Q: The target is a NifB/NifX family molybdenum-iron cluster-binding protein from Chromatiaceae, and its sequence here is MKVAIATNDGLTIDTHFGHAREFWVYDLSGETTTFLERRGIEQYCVAGQSMKSALGGILNALADCQAVLVAMIGEPPRAKLAAMGVRAVSDYANEPIEVALHDYARRQACD
The starting binder, a 69-residue minibinder, is GGFNMTRKELEELAEDVLKHIKNEKKRKLIAKDIAEFLEERQSLFLSEEQIREAAKELYEMNYAKPEDQ

Predicted structure:
């Protein structure tokens, strides 16, 4: 499965959903994690556009992912992600990406 | 033109946007975080009204919970 990470430093899950300029995408196969790519997104837009316009681009960038790990996320975007089958996870704020992905993968196997 | 608010002005603007949040400590912490993000990106905005709308949207995107409404 594909899992997206909101990270600024590429090491920890340090970035709030609405602050992300990119997502680091990993593949989880069993307990094996594989880095796939950094997906750039249109964050807050050029003058005159709202962050809600940028939200569509963010949602499209996550459309093939089963989960997105973020430091923090509000309920409105969490609900929109859930409606498209993407689980927003904020339980690993500021934890190392590898530790978080390993724990997440284990929890999914025990589900 | 240079539209440019100080960090303190951005914090006050963000706190005003968040005045519905009863917990003062929580409101101030969120406002400081929003102000920091907006300060780095002020050049994207043409007016205080646009900055205020962005603050509201950042709150919704990152922090909004049912119990705060």
């Amino acid at each position: 499965m594909k899992v997206a990470i909101a990270t600024n430093d590429g090491l920890t899950i340090d970035t709030h959903f609405g602050h992300a300029r990119e997502f680091w995408v990993y593949d989880l196969s069993g307990e094996t994690t594989t880095f796939l790519e950094r997906r750039g997104i249109e964050q807050y837009c050029v003058a005159g556009q709202s962050m809600k316009s940028a939200l569509g681009g963010i949602l499209n960038a996550l459309a093939d992912c089963q989960a997105v790990l973020v430091a923090m996320i509000g309920e409105p975007p969490r609900a929109k992600l859930a409606a498209m089958g993407v689980r927003a996870v904020s339980d690993y704020a500021n934890e190392p990406i590898e530790v978080a992905l390993h724990d997440y993968a284990r929890r999914q196997a025990c589900d | 033109g240079g539209f440019n608010m100080t960090r303190k002005e951005l914090e006050e603007l963000a706190e005003d946007v968040l005045k519905h949040i009863k917990n003062e400590k929580k409101r101030k912490l969120i406002a400081k975080d929003i102000a920091e993000f907006l300060e780095e990106r002020q050049s994207l905005f043409l007016s205080e009204e646009q900055i205020r709308e962005a603050a509201k949207e950042l709150y919704e995107m990152n922090y909004a919970k049912p119990e705060d409404q």
Every structure here, and every gain, loss or neutral effect, is a computed estimate and not a measurement. Take the mutant E57K + N62S first, with both positions in the binder's helix 3. How does it compare with the start?

A: It is predicted to diminish binding sharply, so the starting design stays the reference. In that design, Glu57 packs on target Met51 and its side chain hydrogen-bonds to that residue's backbone. Asn62 packs on target His16, and its side chain hydrogen-bonds to His19 and to the backbone of Gly18. Its own backbone pairs with Ile73 and Gly74. In the mutant, the model no longer settles on one way of docking, so no new contacts can be read. A likely reason is that Lys57 puts a positive charge where a negative one was bonding, while Ser62 lacks asparagine's amide. The pair was changed together, so the blame can't be divided.

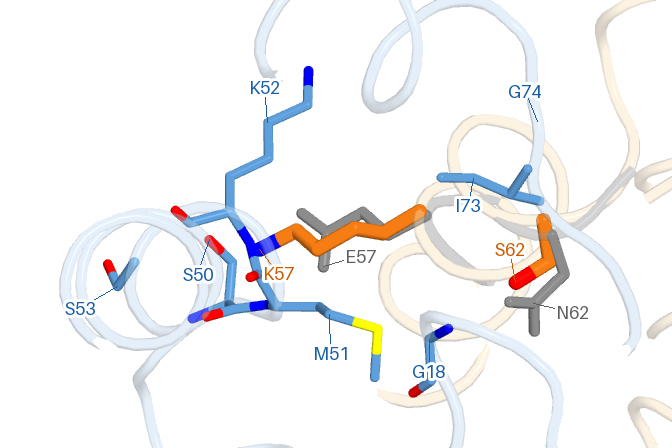
Close-up of E57K and N62S laid onto the earlier design's pose, with the old side chains gray, the new ones orange and target residues blue, including Gly18, Met51, Ile73 and Gly74. Dashes in these pictures mark polar contacts in a single prediction; the description keeps to bonds found in a majority of the models.

Q: Now the starting design with L44Y + Y63T + A64I. Leu44 is in helix 2, Tyr63 in helix 3 and Ala64 in the loop after it. What happens?

A: This mutant is also predicted to be very harmful, and the start is kept. Leu44 only grazes the target stretch from Tyr44 to Ala47. Tyr63 does more, packing on target His16 and Met72 and hydrogen-bonding to His16. Ala64 pairs with target Glu75 through its backbone. None of this can be traced in the mutant, whose docking is unresolved. Threonine is small and has no aromatic ring, so it probably can't replace Tyr63's packing, but the other two mutations may share the damage.

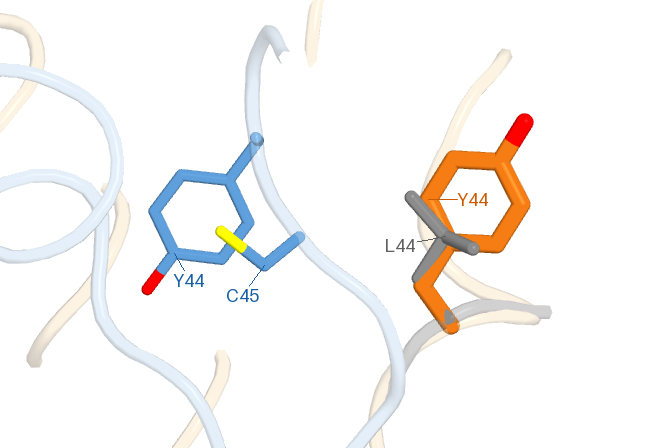
Close-up of L44Y laid onto the earlier design's pose, near target residues Tyr44 and Cys45.

Q: What if N62I is made alone on the starting design?

A: Alone, it is predicted to diminish binding, plainly though not drastically. The start remains the best design so far. Here the effect belongs to one position. Asn62 uses its side chain to bond with target His19 and the backbone of Gly18, and isoleucine has no polar group to do either. That loss is the probable reason, although the mutant's docking is too uncertain to show which contacts survive.

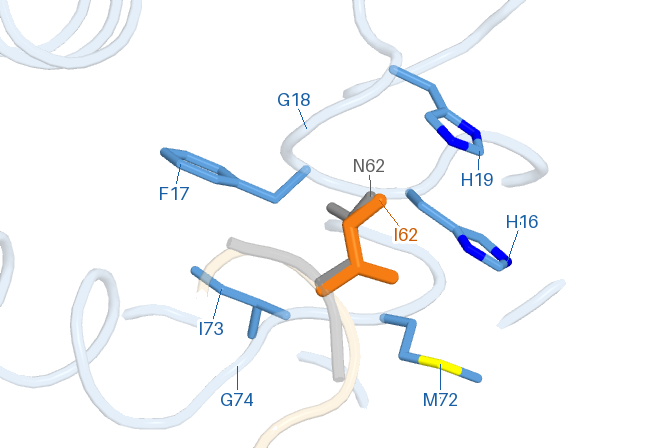
Close-up of N62I, with target residues His16, Gly18, His19, Ile73 and Gly74 among those drawn.

Q: Next comes S43I + K56E + Y63F on the starting design. Ser43 is in helix 2, and Lys56 and Tyr63 are in helix 3. Is it better or worse?

A: It is predicted to boost binding, and all three mutations are carried forward. Positions 43 and 56 have no lasting contact with the target before or after. At 63, phenylalanine still packs on target His16 and Met72 but gives up tyrosine's hydrogen bond to His16. Perhaps the aromatic ring matters more here than the hydroxyl, but the three mutations came together and the gain can't be pinned on Phe63.

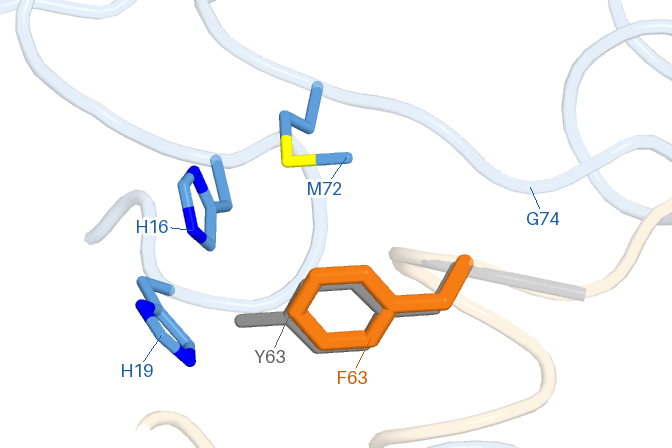
Close-up of Y63F, with target residues His16, His19, Met72 and Gly74.

Q: On that new best design, try F37Y + M61L + A64Y + K65V. Phe37 is in helix 2, Met61 in helix 3, and Ala64 and Lys65 in the following loop. What is the result?

A: The mutant is predicted to be badly harmful, and it is dropped. Before the change, Phe37 packs on target His19 and Cys45, while Met61 packs on Met51, Leu55 and Pro77. The backbones of Met61 and Ala64 bond to Gly74 and Glu75, and Lys65 lightly touches Glu75. The mutant gives no dependable docking to compare. One plausible strain is the bulky Tyr64 replacing a small alanine close to the target, but no single mutation can be singled out.

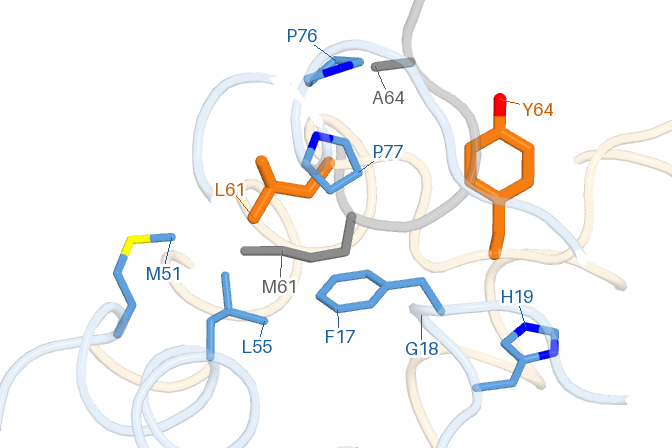
Close-up of M61L and A64Y, with target residues Met51, Leu55, Pro76 and Pro77 among those drawn.

Q: And F37G + E57D + N62A + F63V, again on the best design so far?

A: A large loss is predicted, so the best design is unchanged. All four positions touch the target: Phe37 at His19 and Cys45, Glu57 at Ser50 and Met51, Asn62 at His16, Gly18, His19 and Ile73, and Phe63 at His16 and Met72. Every replacement is smaller, and two aromatic rings and an amide disappear. Losing so much surface and polarity at once probably explains why the model can't place the binder reliably. Asp57 keeps the negative charge but is shorter than glutamate, and its own share is unknown.

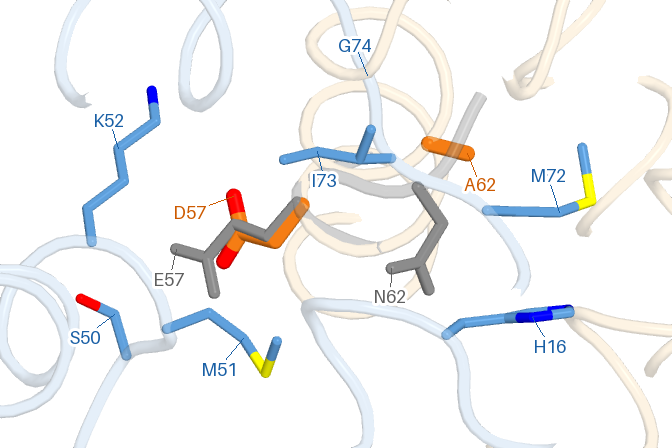
Close-up of N62A and E57D laid onto the earlier design's pose, with target residues His16, Ser50, Met51 and Gly74 among those drawn.

Q: Consider R41E + Q50E + K65R on the same design. Arg41 is in helix 2, Gln50 in helix 3 and Lys65 in the loop near the end. Does this help?

A: No, it is predicted to be strongly harmful, and the previous best stands. That is surprising at position 41, where the binder's arginine sits near target Arg21, two positive charges that should repel. Glutamate ought to suit that spot better. Gln50 has no steady contact, and Lys65 only skims target Glu75, with arginine keeping its positive charge. The contacts therefore don't explain the drop, and the mutant's docking is too unsettled to add a clue.

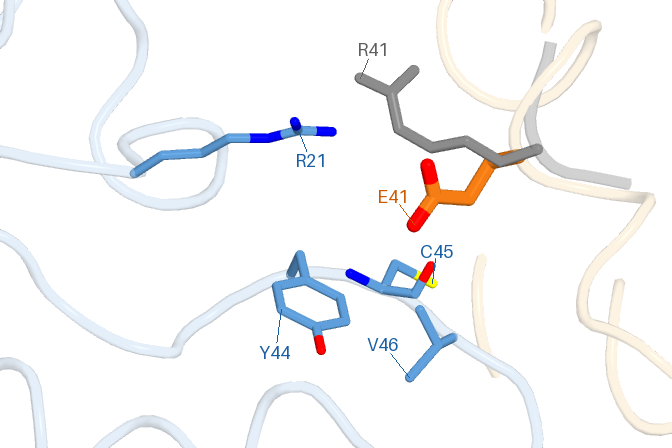
Close-up of R41E laid onto the earlier design's pose, with target residues Arg21, Tyr44, Cys45 and Val46.

Q: R41E returns in F3L + L29Y + R41E + L44K. Phe3 is in the leading loop, and the other three positions are in helix 2. What now?

A: This mutant is predicted to boost binding, and its four mutations join the best design. Positions 3 and 29 have no steady contact in either version. Glu41 now forms a salt bridge with target Arg21, replacing a like-charge clash with an attraction. Leu44 packed on target Val46, whereas Lys44 lies near Arg21, a less comfortable pairing of positive charges. The new salt bridge may outweigh that cost, but the mutations weren't separated.

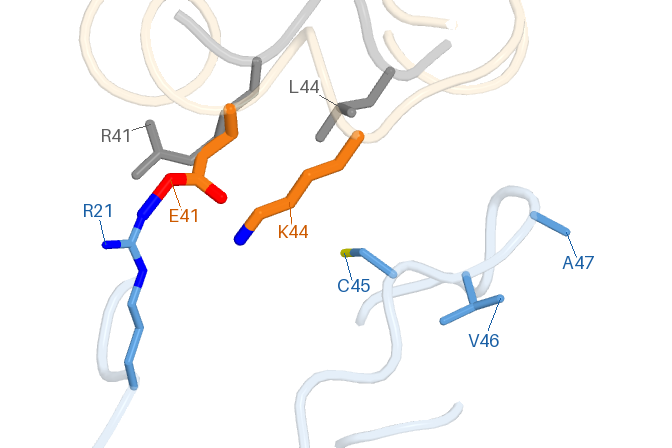
Close-up of L44K and R41E, with target residues Arg21, Cys45, Val46 and Ala47.

Q: From this design, what does D33T + K44Y + E57W + N62I do? Asp33 and Lys44 are in helix 2, Glu57 and Asn62 in helix 3.

A: It is predicted to diminish binding severely, and it is not kept. Asp33 hydrogen-bonds to target His16, and Glu57 bonds to Ser50 and to the backbone of Met51. Asn62 holds its usual place by His16, Gly18 and His19. Lys44 is the one with an unfavorable neighbor, Arg21. Trp57 and Ile62 both remove polar groups that were bonding, a likely part of the trouble. N62I was already harmful alone, but the larger drop here can't be shared out, and the docking is unclear.

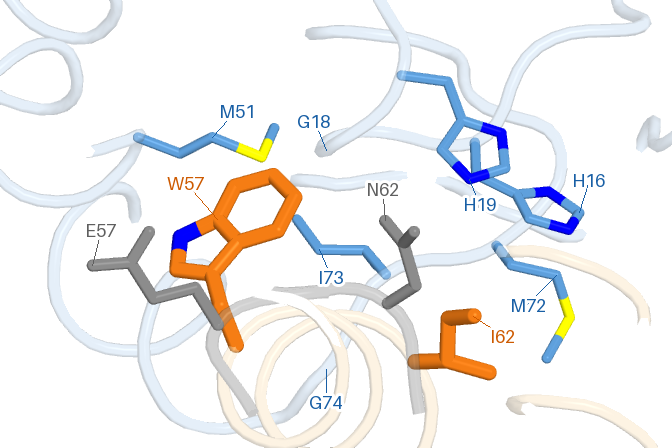
Close-up of E57W and N62I laid onto the earlier design's pose, with target residues His16, Gly18, His19 and Met51 among those drawn.

Q: How about L46I + E57R + E60V + M61L? Leu46 is in the loop between helices 2 and 3, and the rest are in helix 3.

A: Another large loss is predicted, and the best design is retained. Leu46 has no steady contact at this stage, and Glu60 merely brushes target Gly74, Pro76 and Pro77. Glu57 bonds at Ser50 and Met51, while Met61 packs on Phe17 and Leu55. Arg57 reverses the charge at a bonding position, which is the clearest suspect. Still, the four mutations are tangled together, and the model finds no trustworthy arrangement.

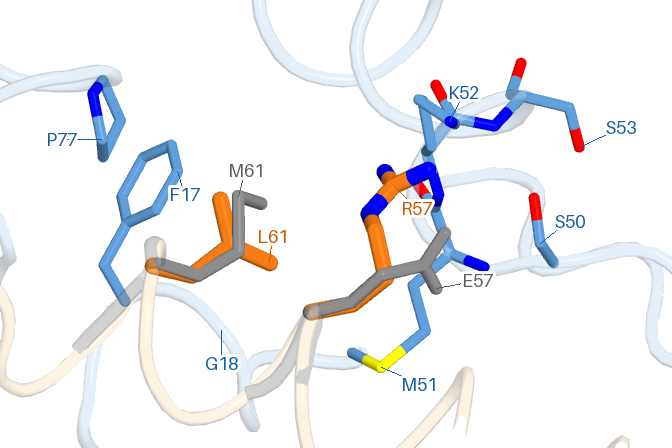
Close-up of M61L and E57R laid onto the earlier design's pose, with target residues Phe17, Ser50, Met51 and Pro77 among those drawn.

Q: Now a single mutation in helix 1, A14V. What does it do?

A: It is predicted to be harmful, to a plain but not extreme degree, and Ala14 stays. Neither alanine nor valine touches the target here. The one listed change is elsewhere: Lys44 is no longer close to target Arg21. Losing a like-charge approach shouldn't hurt, so the contacts don't account for the result. Valine's extra bulk may disturb the binder's own packing, but that is only a guess.

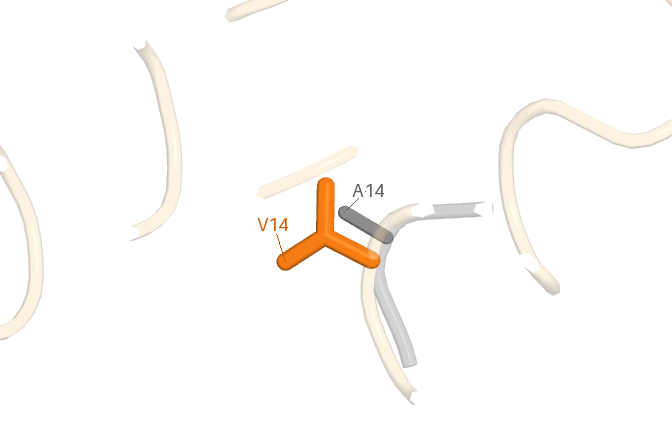
Close-up of A14V in the binder, with no target residue near enough to be drawn.

Q: What about E41M + L46M + N62D + P66R, which spans helix 2, the loop after it, helix 3 and the final loop?

A: The mutant is predicted to be very harmful, and nothing from it is carried forward. Glu41 has its salt bridge with target Arg21, Asn62 its bonds around Gly18 and His19, and Pro66 packs on Glu75. Leu46 has no steady contact. Methionine has no charge to pair with Arg21, and aspartate replaces asparagine's neutral amide with a negative charge. Either could contribute, but the combination hides which does, and the predicted docking is not reliable enough to tell.

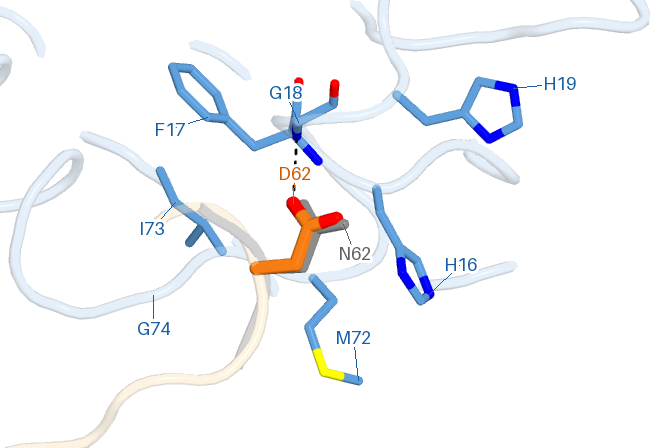
Close-up of N62D, with target residues His16, Gly18, His19 and Gly74 among those drawn.

Q: Position 63 changes back in F37S + Q50E + F63Y. How does that fare against the best design so far?

A: Poorly: binding is predicted to fall a long way, so Phe63 is kept. Phe37 packs on target His19, Gln50 lightly meets Gly48, and Phe63 packs on His16 and Met72. Serine is small and polar, so it probably can't supply Phe37's aromatic packing. Tyr63 was present in the starting design, so it is not necessarily ruinous by itself. The mutant's contacts can't be read with confidence.

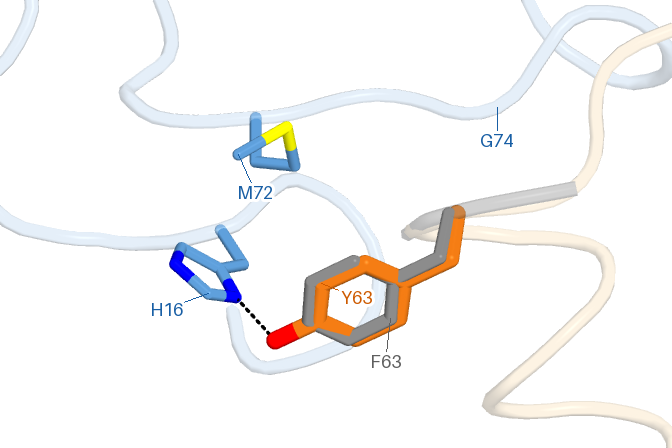
Close-up of F63Y, with target residues His16, Met72 and Gly74.

Q: Take L46F alone, in the loop between helices 2 and 3. Does an aromatic ring help there?

A: It is predicted to diminish binding plainly, and Leu46 remains. Yet Phe46 gains a contact, packing on target Gly48 where leucine had nothing steady. Elsewhere, Lys44 is no longer near Arg21, and the backbone bond between Asn62 and target Ile73 is lost. The larger ring may shift the fit enough to cost more than it gains.

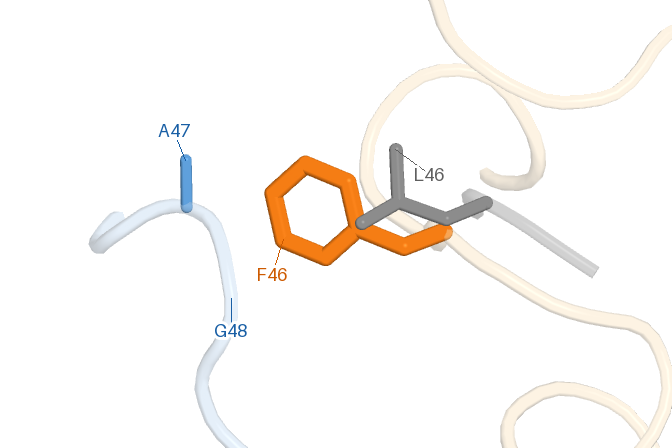
Close-up of L46F, with target residues Ala47 and Gly48.

Q: G2V + K26R changes the leading loop and helix 2. What is the effect?

A: It is predicted to be helpful, and both mutations enter the best design. Neither position has a steady target contact before or after, so the interface offers no explanation. K26R keeps a positive charge, and G2V adds a small nonpolar side chain. Which of them matters is unknown.

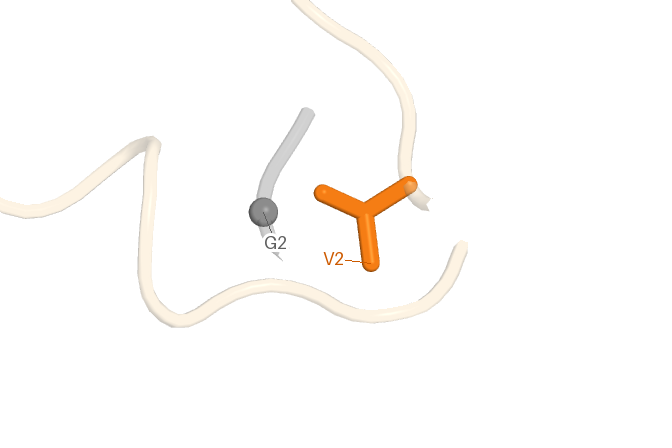
Close-up of G2V, with the old binder laid onto the new pose and no target residue near enough to be drawn.

Q: Then E41G + A54G + K65T, in helix 2, helix 3 and the final loop?

A: This one is predicted to be harmful, a plain loss, and it is set aside. Glu41 gives up its salt bridge with target Arg21, and its packing on Val46 shrinks to a faint touch. Ala54 has no steady contact either way, and position 65 still only grazes Glu75. Losing the charge pairing is the likeliest cause, though the other mutations were not tested apart.

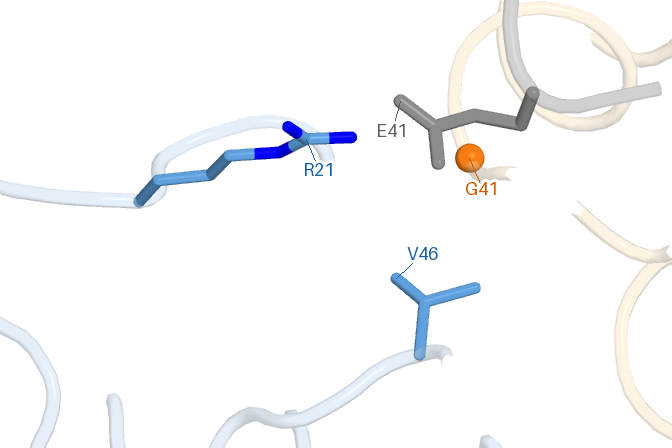
Close-up of E41G, with target residues Arg21 and Val46.

Q: And E36K, alone in helix 2?

A: It is predicted to boost binding, and Lys36 is carried forward. The charge reverses, but neither side chain has a steady contact with the target. The contacts leave this gain unexplained.

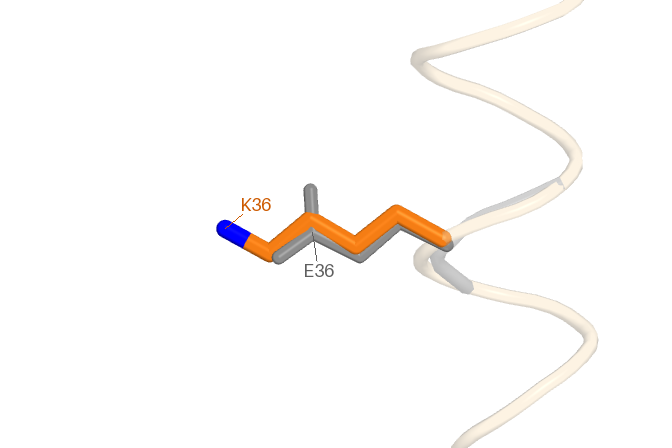
Close-up of E36K in the binder, with no target residue near enough to be drawn.

Q: Which design ends up best, and what does it contain?

A: The best is the one with E36K, predicted to bind far better than the start. It combines S43I, K56E, Y63F, F3L, L29Y, R41E, L44K, G2V, K26R and E36K. Its sequence is GVLNMTRKELEELAEDVLKHIKNEKRRKYIAKDIAKFLEEEQIKFLSEEQIREAAEELYEMNFAKPEDQ

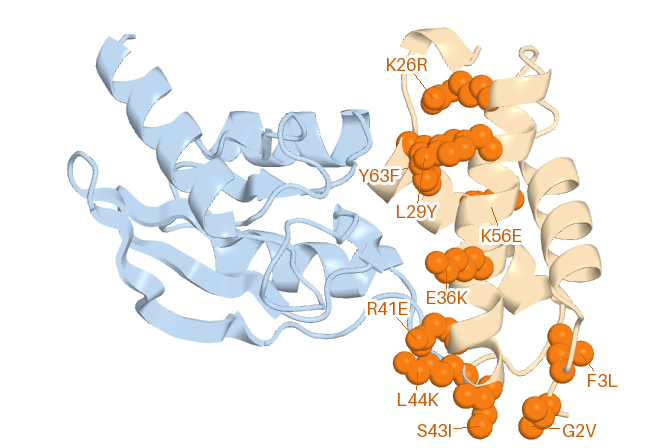
The whole final complex, with the target pale blue, the binder pale orange and the side chains that differ from the start shown as orange spheres.

Q: What does this target want from a binder?

A: The predictions favor an interface carried by helices 2 and 3 and the loop after them. The firmest lesson is at 62: keep asparagine, whose amide meets target Gly18 and His19. Isoleucine is harmful alone, and serine, alanine and aspartate appear only in mutants that do worse.

At 57, they favor glutamate by target Met51; lysine, arginine, aspartate and tryptophan all occur in heavy losses, always with other mutations. At 41, a negative charge suits target Arg21, although R41E sits in one failed combination as well as one success. An aromatic ring at 37 faces His19, and phenylalanine at 63 packs on His16 and Met72. Methionine at 61 packs on nonpolar residues such as Leu55. Replacements at these three fared badly, but never in isolation.

Asp33, which bonds to His16, and Ala64 and Pro66, near Glu75, are also best left alone, on similarly mixed evidence. Avoid phenylalanine at 46 and valine at 14, each harmful alone. Lastly, don't ignore positions away from the target: E36K helps without touching it, for reasons the contacts don't reveal.